# Reading a nanobody interface with BH2997

The starting design is a 122-residue nanobody (VHH) that lies across a helix of its target, the BH2997 protein of Halalkalibacterium halodurans. All structures and effects on binding described here come from structure prediction, not from laboratory testing.

Target sequence: MDVSFVRDYINLVDHLSDALLLVDKTYEFIGMSAEEWGRLSSQEKRGYLQTMADDVIYALGAMQKVRVGESIISYEHQAQAIIVNSANDVAHVIRLK

Starting nanobody: QVQLQESGGGLVQAGGSLRLSCAASGTTLSNKILGWYRQAPGKERELVASISRFGITVYADSVKGRFTISRDNAKNTVYLQMNSLKPEDTAVYYCAVIINKGFLGPPEVAYWGQGTQVTVSS

Co-folded model of the target and the binder:
């Protein structure tokens, strides 16, 4: 794995983690209740969100869409971007480049 | 030293079942993406199933509905339950620690197991 890929991957995970923090009921992805999630520190949440982001990127290699909480996450090949869609027409776009 | 050791292979009649296990030493599997690969004679090694850290599973089309990958982090072990086995499932099965690239490229394998033979007779 070359240095360029590692840097790009870390950036992707960081950006997707930021988006996942804003997803309603994001904690359902890891089987956690709202109460359990609410007791976590910001640092603890960050660790889970980074691991969740890695799992979502993994799943998008095999699936067109992945549900996290109230959002649907997809990868758009032509745009080279991850799209985080909520039910209310809000889309967060994470570009690979 | 990281070592992956498969077990549970053997000879089984078509329609039968086997459960493969893979135990790790020298590393903790709980923070890894894990997979099972297989290689039939004269063919390239192919991914059969993989499982992410939070339990997302991926299966080759040829095994969907028949095989189930699972993990037991407390035992540092990954499993492959193989049901409704067919002669075309005959292969050496390898467990693997996968380096995740998702949609960004082909997966790479950090560590391979030694392999276990599965033979399915008609």
């Amino acid at each position: 794995m070359d240095v360029s890929f590692v840097r790009d991957y870390i950036n992707l995970v960081d950006h997707l983690s930021d988006a996942l923090l804003l997803v309603d009921k994001t904690y359902e992805f890891i089987g956690m209740s709202a109460e359990e999630w609410g007791r976590l520190s910001s640092q603890e949440k960050r660790g889970y969100l980074q691991t969740m982001a890695d799992d979502v990127i993994y799943a998008l290699g095999a699936m067109q869409k992945v549900r996290v909480g109230e959002s649907i996450i997809s990868y758009e090949h032509q745009a080279q971007a991850i799209i985080v869609n909520s039910a209310n027409d809000v889309a967060h776009v994470i570009r690979l480049k | 030293q990281v070592q992956l050791q498969e077990s549970g292979g053997g000879l089984v009649q078509a329609g039968g079942s086997l459960r493969l296990s893979c135990a790790a030493s020298g590393t903790t599997l709980s923070n890894k993406i894990l997979g099972w690969y297989r290689q039939a004679p004269g063919k390239e090694r192919e991914l059969v199933a993989s499982i992410s850290r939070f339990g997302i599973t991926v299966y080759a089309d040829s095994v969907k509905g028949r095989f189930t990958i699972s993990r037991d982090n407390a035992k540092n072990t990954v499993y492959l339950q193989m049901n409704s086995l067919k002669p075309e499932d005959t292969a050496v099965y390898y467990c693997a620690v996968i380096i995740n690239k998702g949609f960004l490229g082909p997966p790479e394998v950090a560590y391979w197991g030694q392999g276990t033979q599965v033979t399915v007779s008609s």

Residues are numbered sequentially along each chain, without an antibody numbering scheme. The central target helix presents Thr51, Asp54, Asp55 and Tyr58 to the nanobody's CDR2 loop, while Ile33 of CDR1 also leans on that tyrosine. CDR3 reaches toward target Phe5, Tyr9 and a hydrophobic patch around Ile57 and Leu96. Each round mutates the current lead, initially the starting design, and is judged against it.

## CDR2 and the central helix

Problem 1. What happens with S52A and R53P in CDR2, plus L104G in CDR3?

Solution. Predicted binding is much weaker, and the model cannot place the variant reliably. In the lead, Ser52 hydrogen-bonds to target Asp55, Arg53 forms a salt bridge with target Asp54, and Leu104 rests against target Phe5, Tyr9 and Leu96. Proline lacks the amide hydrogen that probably supplies position 53's backbone bond to Asp55, and glycine removes a hydrophobic side chain. Either could be costly.

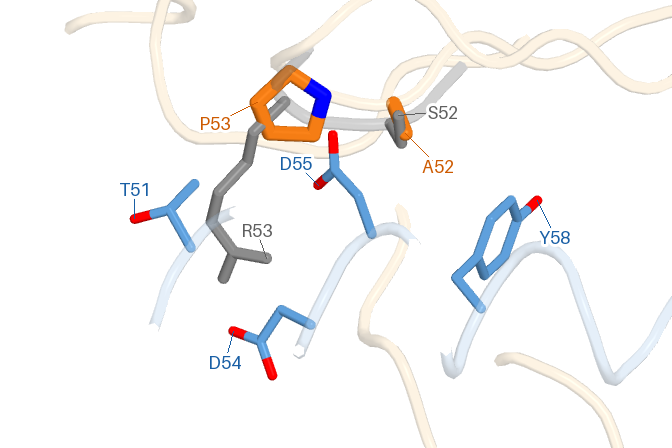
R53P and S52A near target Thr51, Asp54, Asp55 and Tyr58, with old side chains gray, new ones orange and target residues blue. The close-ups each come from a single predicted structure, whose polar contacts are dashed; the text follows the consensus of the predictions, so the two can differ.

Problem 2. How does CDR2 respond to S50D with I51P?

Solution. The predicted effect is strongly negative, with no dependable docking. The lead's Ser50 hydrogen-bonds to target Tyr58 through both side chain and backbone, whereas Ile51 only grazes it. Aspartate may put a poorly solvated charge beside the ring, and proline may distort the neighboring backbone.

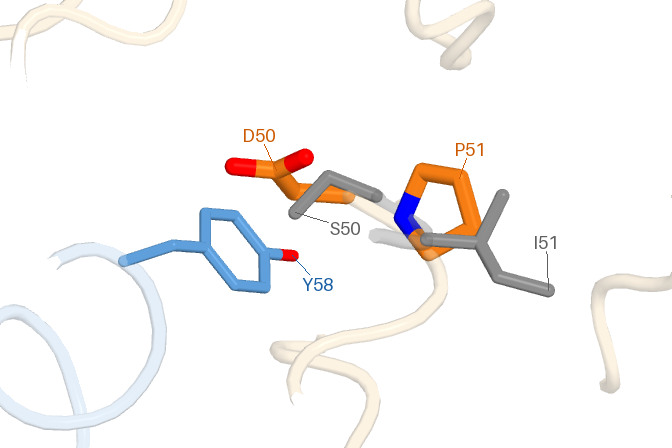
S50D and I51P beside target Tyr58, overlaid on the lead's pose.

Problem 3. What follows from S50M and I56V in CDR2, with F103W in CDR3?

Solution. Computed binding goes down sharply, and the variant's position is uncertain. Methionine gives up Ser50's hydroxyl, and valine shortens Ile56, which touches target Phe29, Asp55, Tyr58 and Ala59. Phe103 nestles among target Ile57, Leu60, Tyr75, Ile82 and Leu96, where tryptophan might be too bulky.

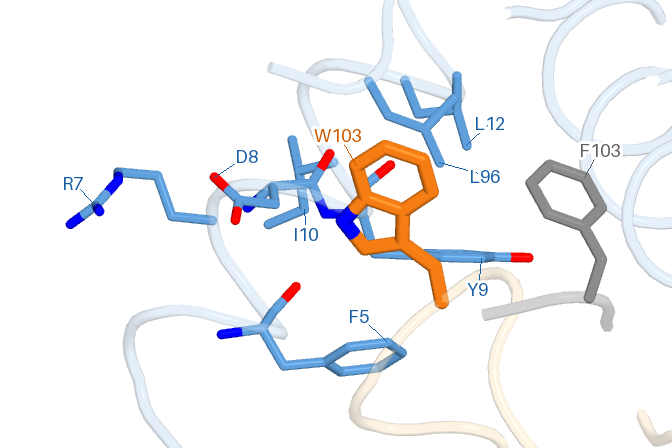
F103W overlaid on the lead's pose, with target residues including Phe5, Tyr9, Leu12 and Leu96.

Problem 4. How does the design fare with I33L in CDR1 and S50T and R53K in CDR2?

Solution. The set is predicted to weaken binding. Leu33 still touches target Tyr58, and Lys53 keeps the salt bridge to target Asp54, though with less surrounding contact. Thr50 retains the side-chain bond to Tyr58 but not the backbone one. In CDR3, Asn100 loses a hydrogen bond to Asp54 and Phe103 leaves target Ile57, suggesting that even conservative swaps can shift the fit.

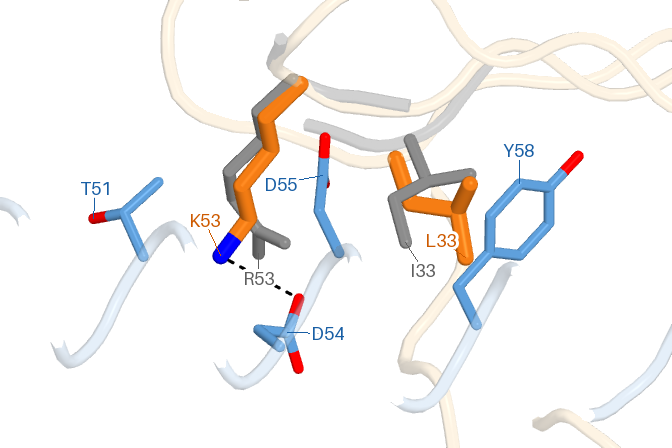
R53K and I33L with target Thr51, Asp54, Asp55 and Tyr58.

## Where CDR3 meets CDR2

Problem 5. What is the effect of S50R in CDR2 with N100W and K101R in CDR3?

Solution. Predicted binding is far weaker, and no reliable complex emerges. The lead's Asn100 hydrogen-bonds to target Tyr9 and Asp54, an arrangement tryptophan is unlikely to reproduce. Arginine at 50 may crowd target Tyr58. Arginine at 101 preserves the charge of a lysine lying against target Met1 and Phe5.

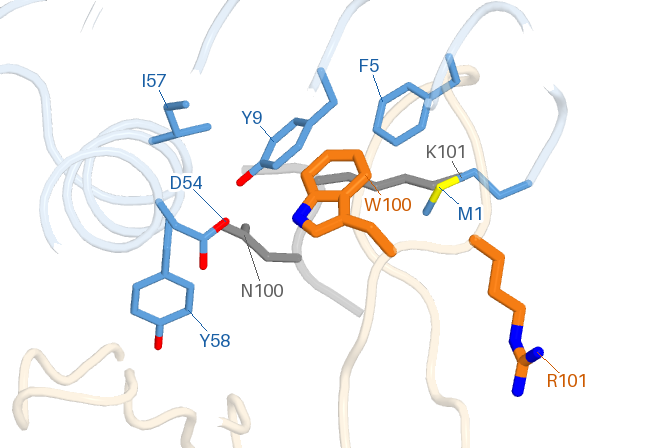
N100W and K101R overlaid on the lead's pose, near target Met1, Phe5, Tyr9 and Asp54.

Problem 6. What if N100W is paired with V58W in CDR2?

Solution. Computed binding goes down. Trp100 touches target Tyr58 but makes none of asparagine's hydrogen bonds. Nanobody Val58 had rested against target Tyr58 and Ala62, yet Trp58 merely brushes the tyrosine. The added bulk apparently buys no useful contact.

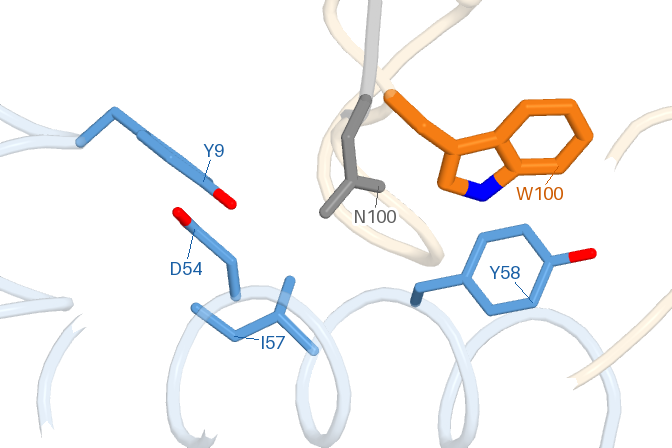
N100W among target Tyr9, Asp54, Ile57 and Tyr58.

Problem 7. What do R53D and I56R do in CDR2?

Solution. They are predicted to weaken binding greatly, leaving the docking unresolved. Asp53 replaces a salt-bridge partner with a negative charge that would face target Asp54 and Asp55. Arg56 brings a long, charged side chain to where isoleucine met target Phe29 and Ala59. Repulsion and lost hydrophobic fit are both plausible.

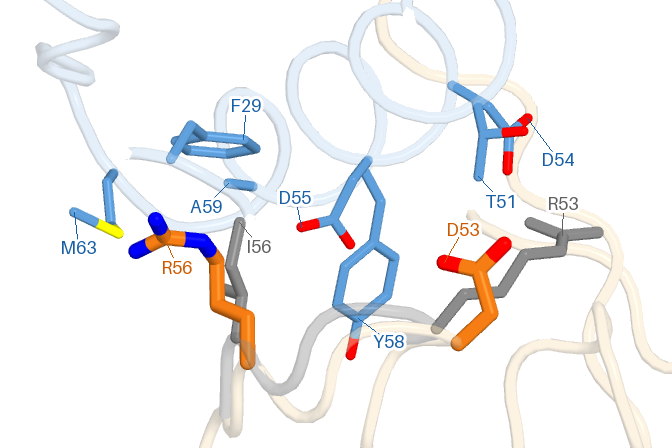
I56R and R53D with target residues including Phe29, Asp54, Asp55 and Ala59.

Problem 8. How does S50H in CDR2 combine with G102A in CDR3?

Solution. The predicted effect is negative. His50 still hydrogen-bonds to target Tyr58, but the backbone bond is gone. Gly102 had skimmed target Ile57, Tyr58 and Gly61, whereas Ala102 touches target Phe5. Asn100 loses its bonds to target Asp54 and Leu104 leaves target Tyr9, so CDR3 seems to have shifted.

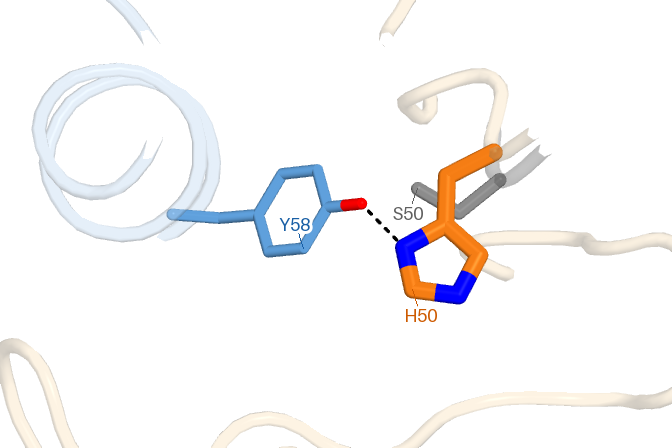
S50H beside target Tyr58.

Problem 9. What comes of I51Y and S52N in CDR2, with N100Y in CDR3?

Solution. Computed binding falls steeply, and the model finds no trustworthy placement. Tyrosine enlarges a position that hardly met the target, and asparagine alters Ser52's reach toward target Asp55. Tyr100 has a hydroxyl, but it probably sits too far out to replace asparagine's bonds to target Tyr9 and Asp54.

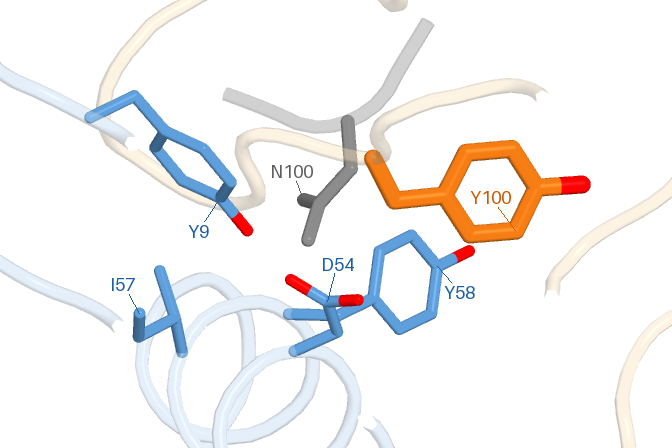
N100Y with target Tyr9, Asp54, Ile57 and Tyr58.

Problem 10. What happens when I56V in CDR2 joins G102A in CDR3?

Solution. Predicted binding is weaker. Val56 keeps target Phe29 and Ala59 but no longer reaches target Asp55 or Tyr58. Ala102 gains contact with target Tyr9 and Ile57, while Phe103 loses Ile57. The extra methyl may displace its neighbor, though the shorter residue at 56 could equally be responsible.

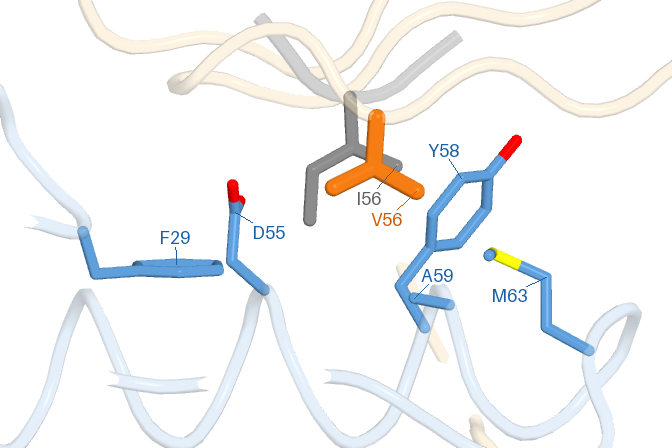
I56V with target Phe29, Asp55, Tyr58, Ala59 and Met63.

## Around the target's Asp55 and Thr51

Problem 11. What results from S52A and R53S in CDR2, with K101R in CDR3?

Solution. Predicted binding is stronger, and this variant becomes the current lead. Ser53 gives up the salt bridge to target Asp54, but keeps the backbone bond to target Asp55 and adds a side-chain bond to it. Ala52 now rests against Asp55 without hydrogen bonding, so the hydroxyl has in effect moved along one position. Arg101 touches target Phe5 but not Met1. Asn100 fits more closely against Asp54, while nanobody Phe54 loses side-chain contact with Asp55 and nanobody Val58 leaves target Tyr58.

No single mutation can take the credit. Still, S52A and K101R also appear in rounds 1 and 5, which suggests that their companions drove those losses.

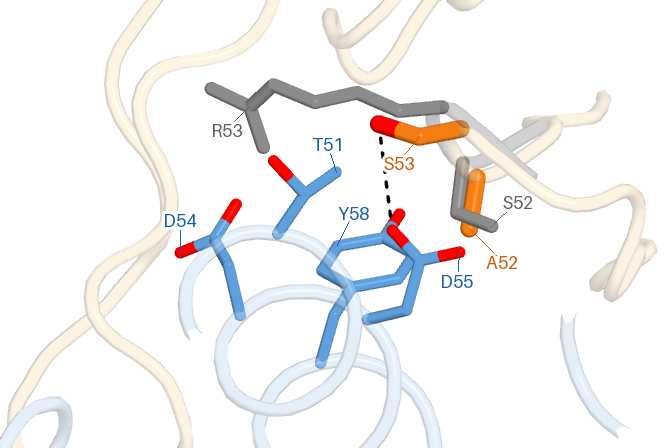
R53S and S52A with target Thr51, Asp54, Asp55 and Tyr58.

Problem 12. How does the new lead respond to S50G and F54A in CDR2?

Solution. The predicted effect is heavily negative, with no reliable binding geometry. Nanobody Phe54 fills a largely hydrophobic site lined by target Phe29, Ile30, Tyr48, Thr51 and Met52, which alanine would leave mostly empty. Glycine also removes the hydroxyl that bonds to target Tyr58.

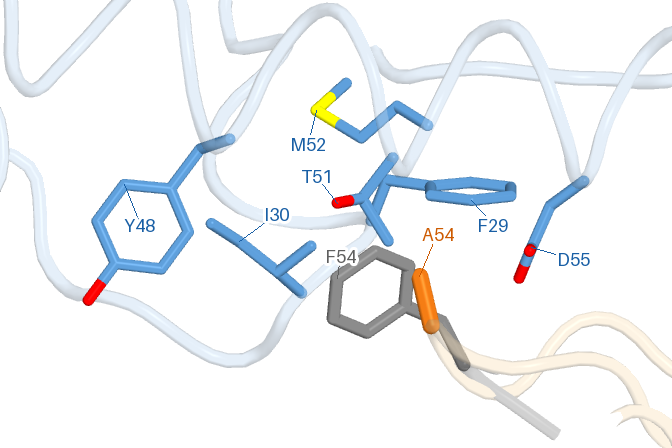
F54A among target Phe29, Ile30, Tyr48, Thr51, Met52 and Asp55.

Problem 13. What about N31A in CDR1, with F54I and V58P in CDR2?

Solution. Computed binding drops a long way, and the variant cannot be docked with any certainty. Asn31 only brushes target Thr51, so alanine removes little direct contact. Isoleucine at 54 is hydrophobic but lacks the ring's reach and flat face. Proline may strain the backbone where valine met target Ala62.

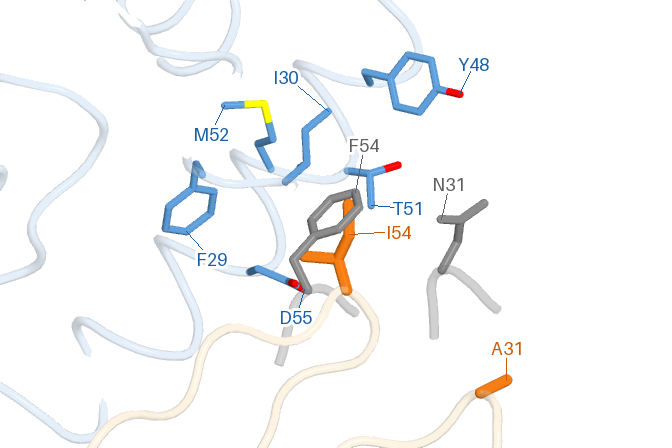
F54I and N31A with target residues including Phe29, Tyr48, Thr51 and Met52.

Problem 14. What is the outcome of S53Y and F54Y in CDR2, plus I99F in CDR3?

Solution. Predicted binding is much weaker. Tyr53 lies against target Thr51 and Asp55 and keeps the backbone bond, but loses serine's side-chain bond. Tyr54 retains most of phenylalanine's neighbors, though not target Tyr48. Phe99 reaches target Met1, where isoleucine had no lasting contact. Ile56 leaves target Met63, and Asn100 loosens against target Asp54. These modest changes do not fully explain so large a drop.

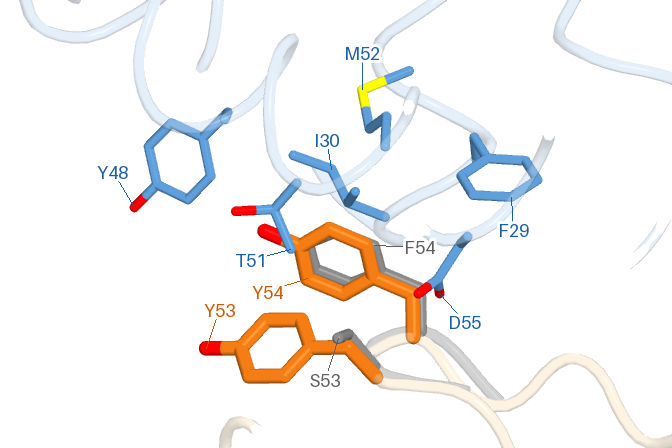
F54Y and S53Y with target residues including Phe29, Tyr48, Thr51 and Asp55.

## The hydrophobic patches and the rim

Problem 15. What do F54W in CDR2 and G102Y and F103I in CDR3 produce?

Solution. The combination is predicted to weaken binding. Trp54 keeps phenylalanine's contacts and adds a hydrogen bond to target Thr51, so the trouble may lie in CDR3. There, Tyr102 hardly meets the target, and Ile103 holds target Ile57 and Leu96 but loses Leu60, Tyr75 and Ile82. Asn100 also loses a bond to target Asp54, and Leu104 parts from Leu96.

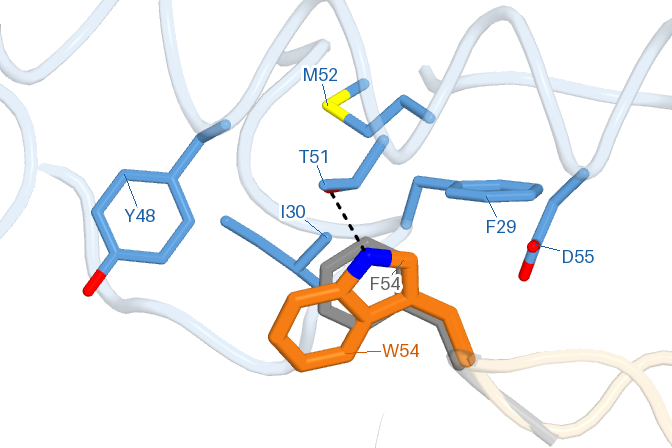
F54W with target Phe29, Ile30, Tyr48, Thr51, Met52 and Asp55.

Problem 16. How does F54V in CDR2 fare alongside R101P and G102A in CDR3?

Solution. Computed binding goes down severely, with no credible placement. Valine probably underfills the site between target Phe29 and Met52. Proline removes the arginine that touched target Phe5 and, together with the loss of glycine, may restrict the turn that positions Phe103.

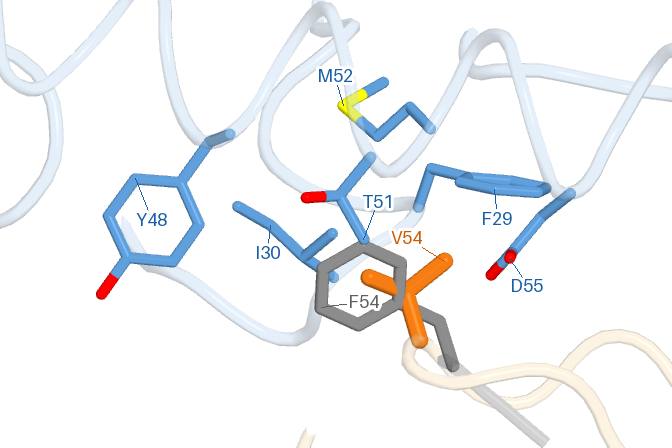
F54V with target Phe29, Ile30, Tyr48, Thr51, Met52 and Asp55.

Problem 17. What follows from N31Y in CDR1 and G105V in CDR3?

Solution. The predicted effect is strongly positive, and the variant becomes the current lead. Where Asn31 grazed target Thr51, Tyr31 lies against both Thr51 and target Tyr48, plausibly extending the hydrophobic cluster around nanobody Phe54. Position 105 makes no lasting target contact before or after, but valine may reshape CDR3: Pro107 now meets target Tyr58, while Phe103 leaves target Ile82 and Leu104 leaves target Leu96. The two mutations' shares cannot be separated.

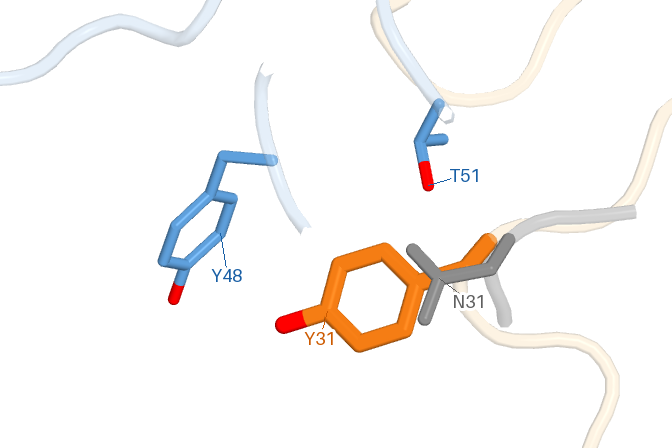
N31Y beside target Tyr48 and Thr51.

## What this target asks of a binder

The best design overall comes from round 17 and carries N31Y, S52A, R53S, K101R and G105V. Its predicted binding is far stronger than the starting design's, and the model places it with confidence.

Final nanobody: QVQLQESGGGLVQAGGSLRLSCAASGTTLSYKILGWYRQAPGKERELVASIASFGITVYADSVKGRFTISRDNAKNTVYLQMNSLKPEDTAVYYCAVIINRGFLVPPEVAYWGQGTQVTVSS

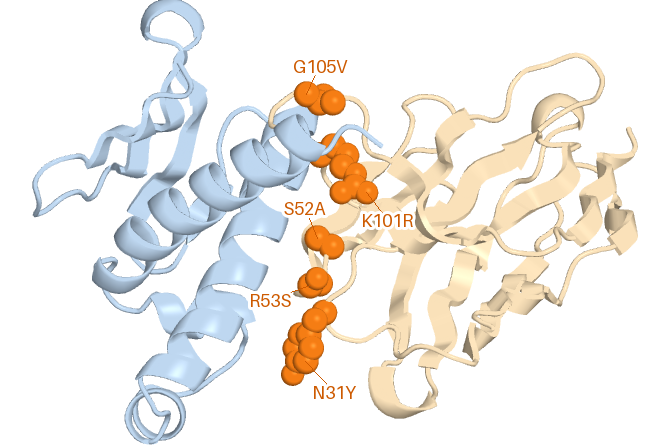
The final complex, with the target pale blue, the nanobody pale orange and side chains that differ from the start shown as orange spheres.

Because every round changes several residues, these preferences are inferences. The predictions favor aromatic side chains at the hydrophobic sites: Phe54 between target Phe29 and Met52, Tyr31 against target Tyr48 and Thr51, and Phe103 among target Ile57, Leu60, Tyr75 and Leu96. Nanobody Ile56 and Val58 add aliphatic contact near target Ala59 and Ala62.

Along the central helix, they favor compact polar residues: Ser50 for target Tyr58, Ser53 beside a small Ala52 for target Asp55, and Asn100 for target Tyr9 and Asp54. The salt bridge from position 53 appears dispensable. Nanobody Ile33 and Pro107 further enclose Tyr58.

The predictions disfavor designs that replace Ser50 or Gly102, put a large ring at 100, shrink 54 or 103, place negative charge near the target's aspartates, or introduce proline into CDR2.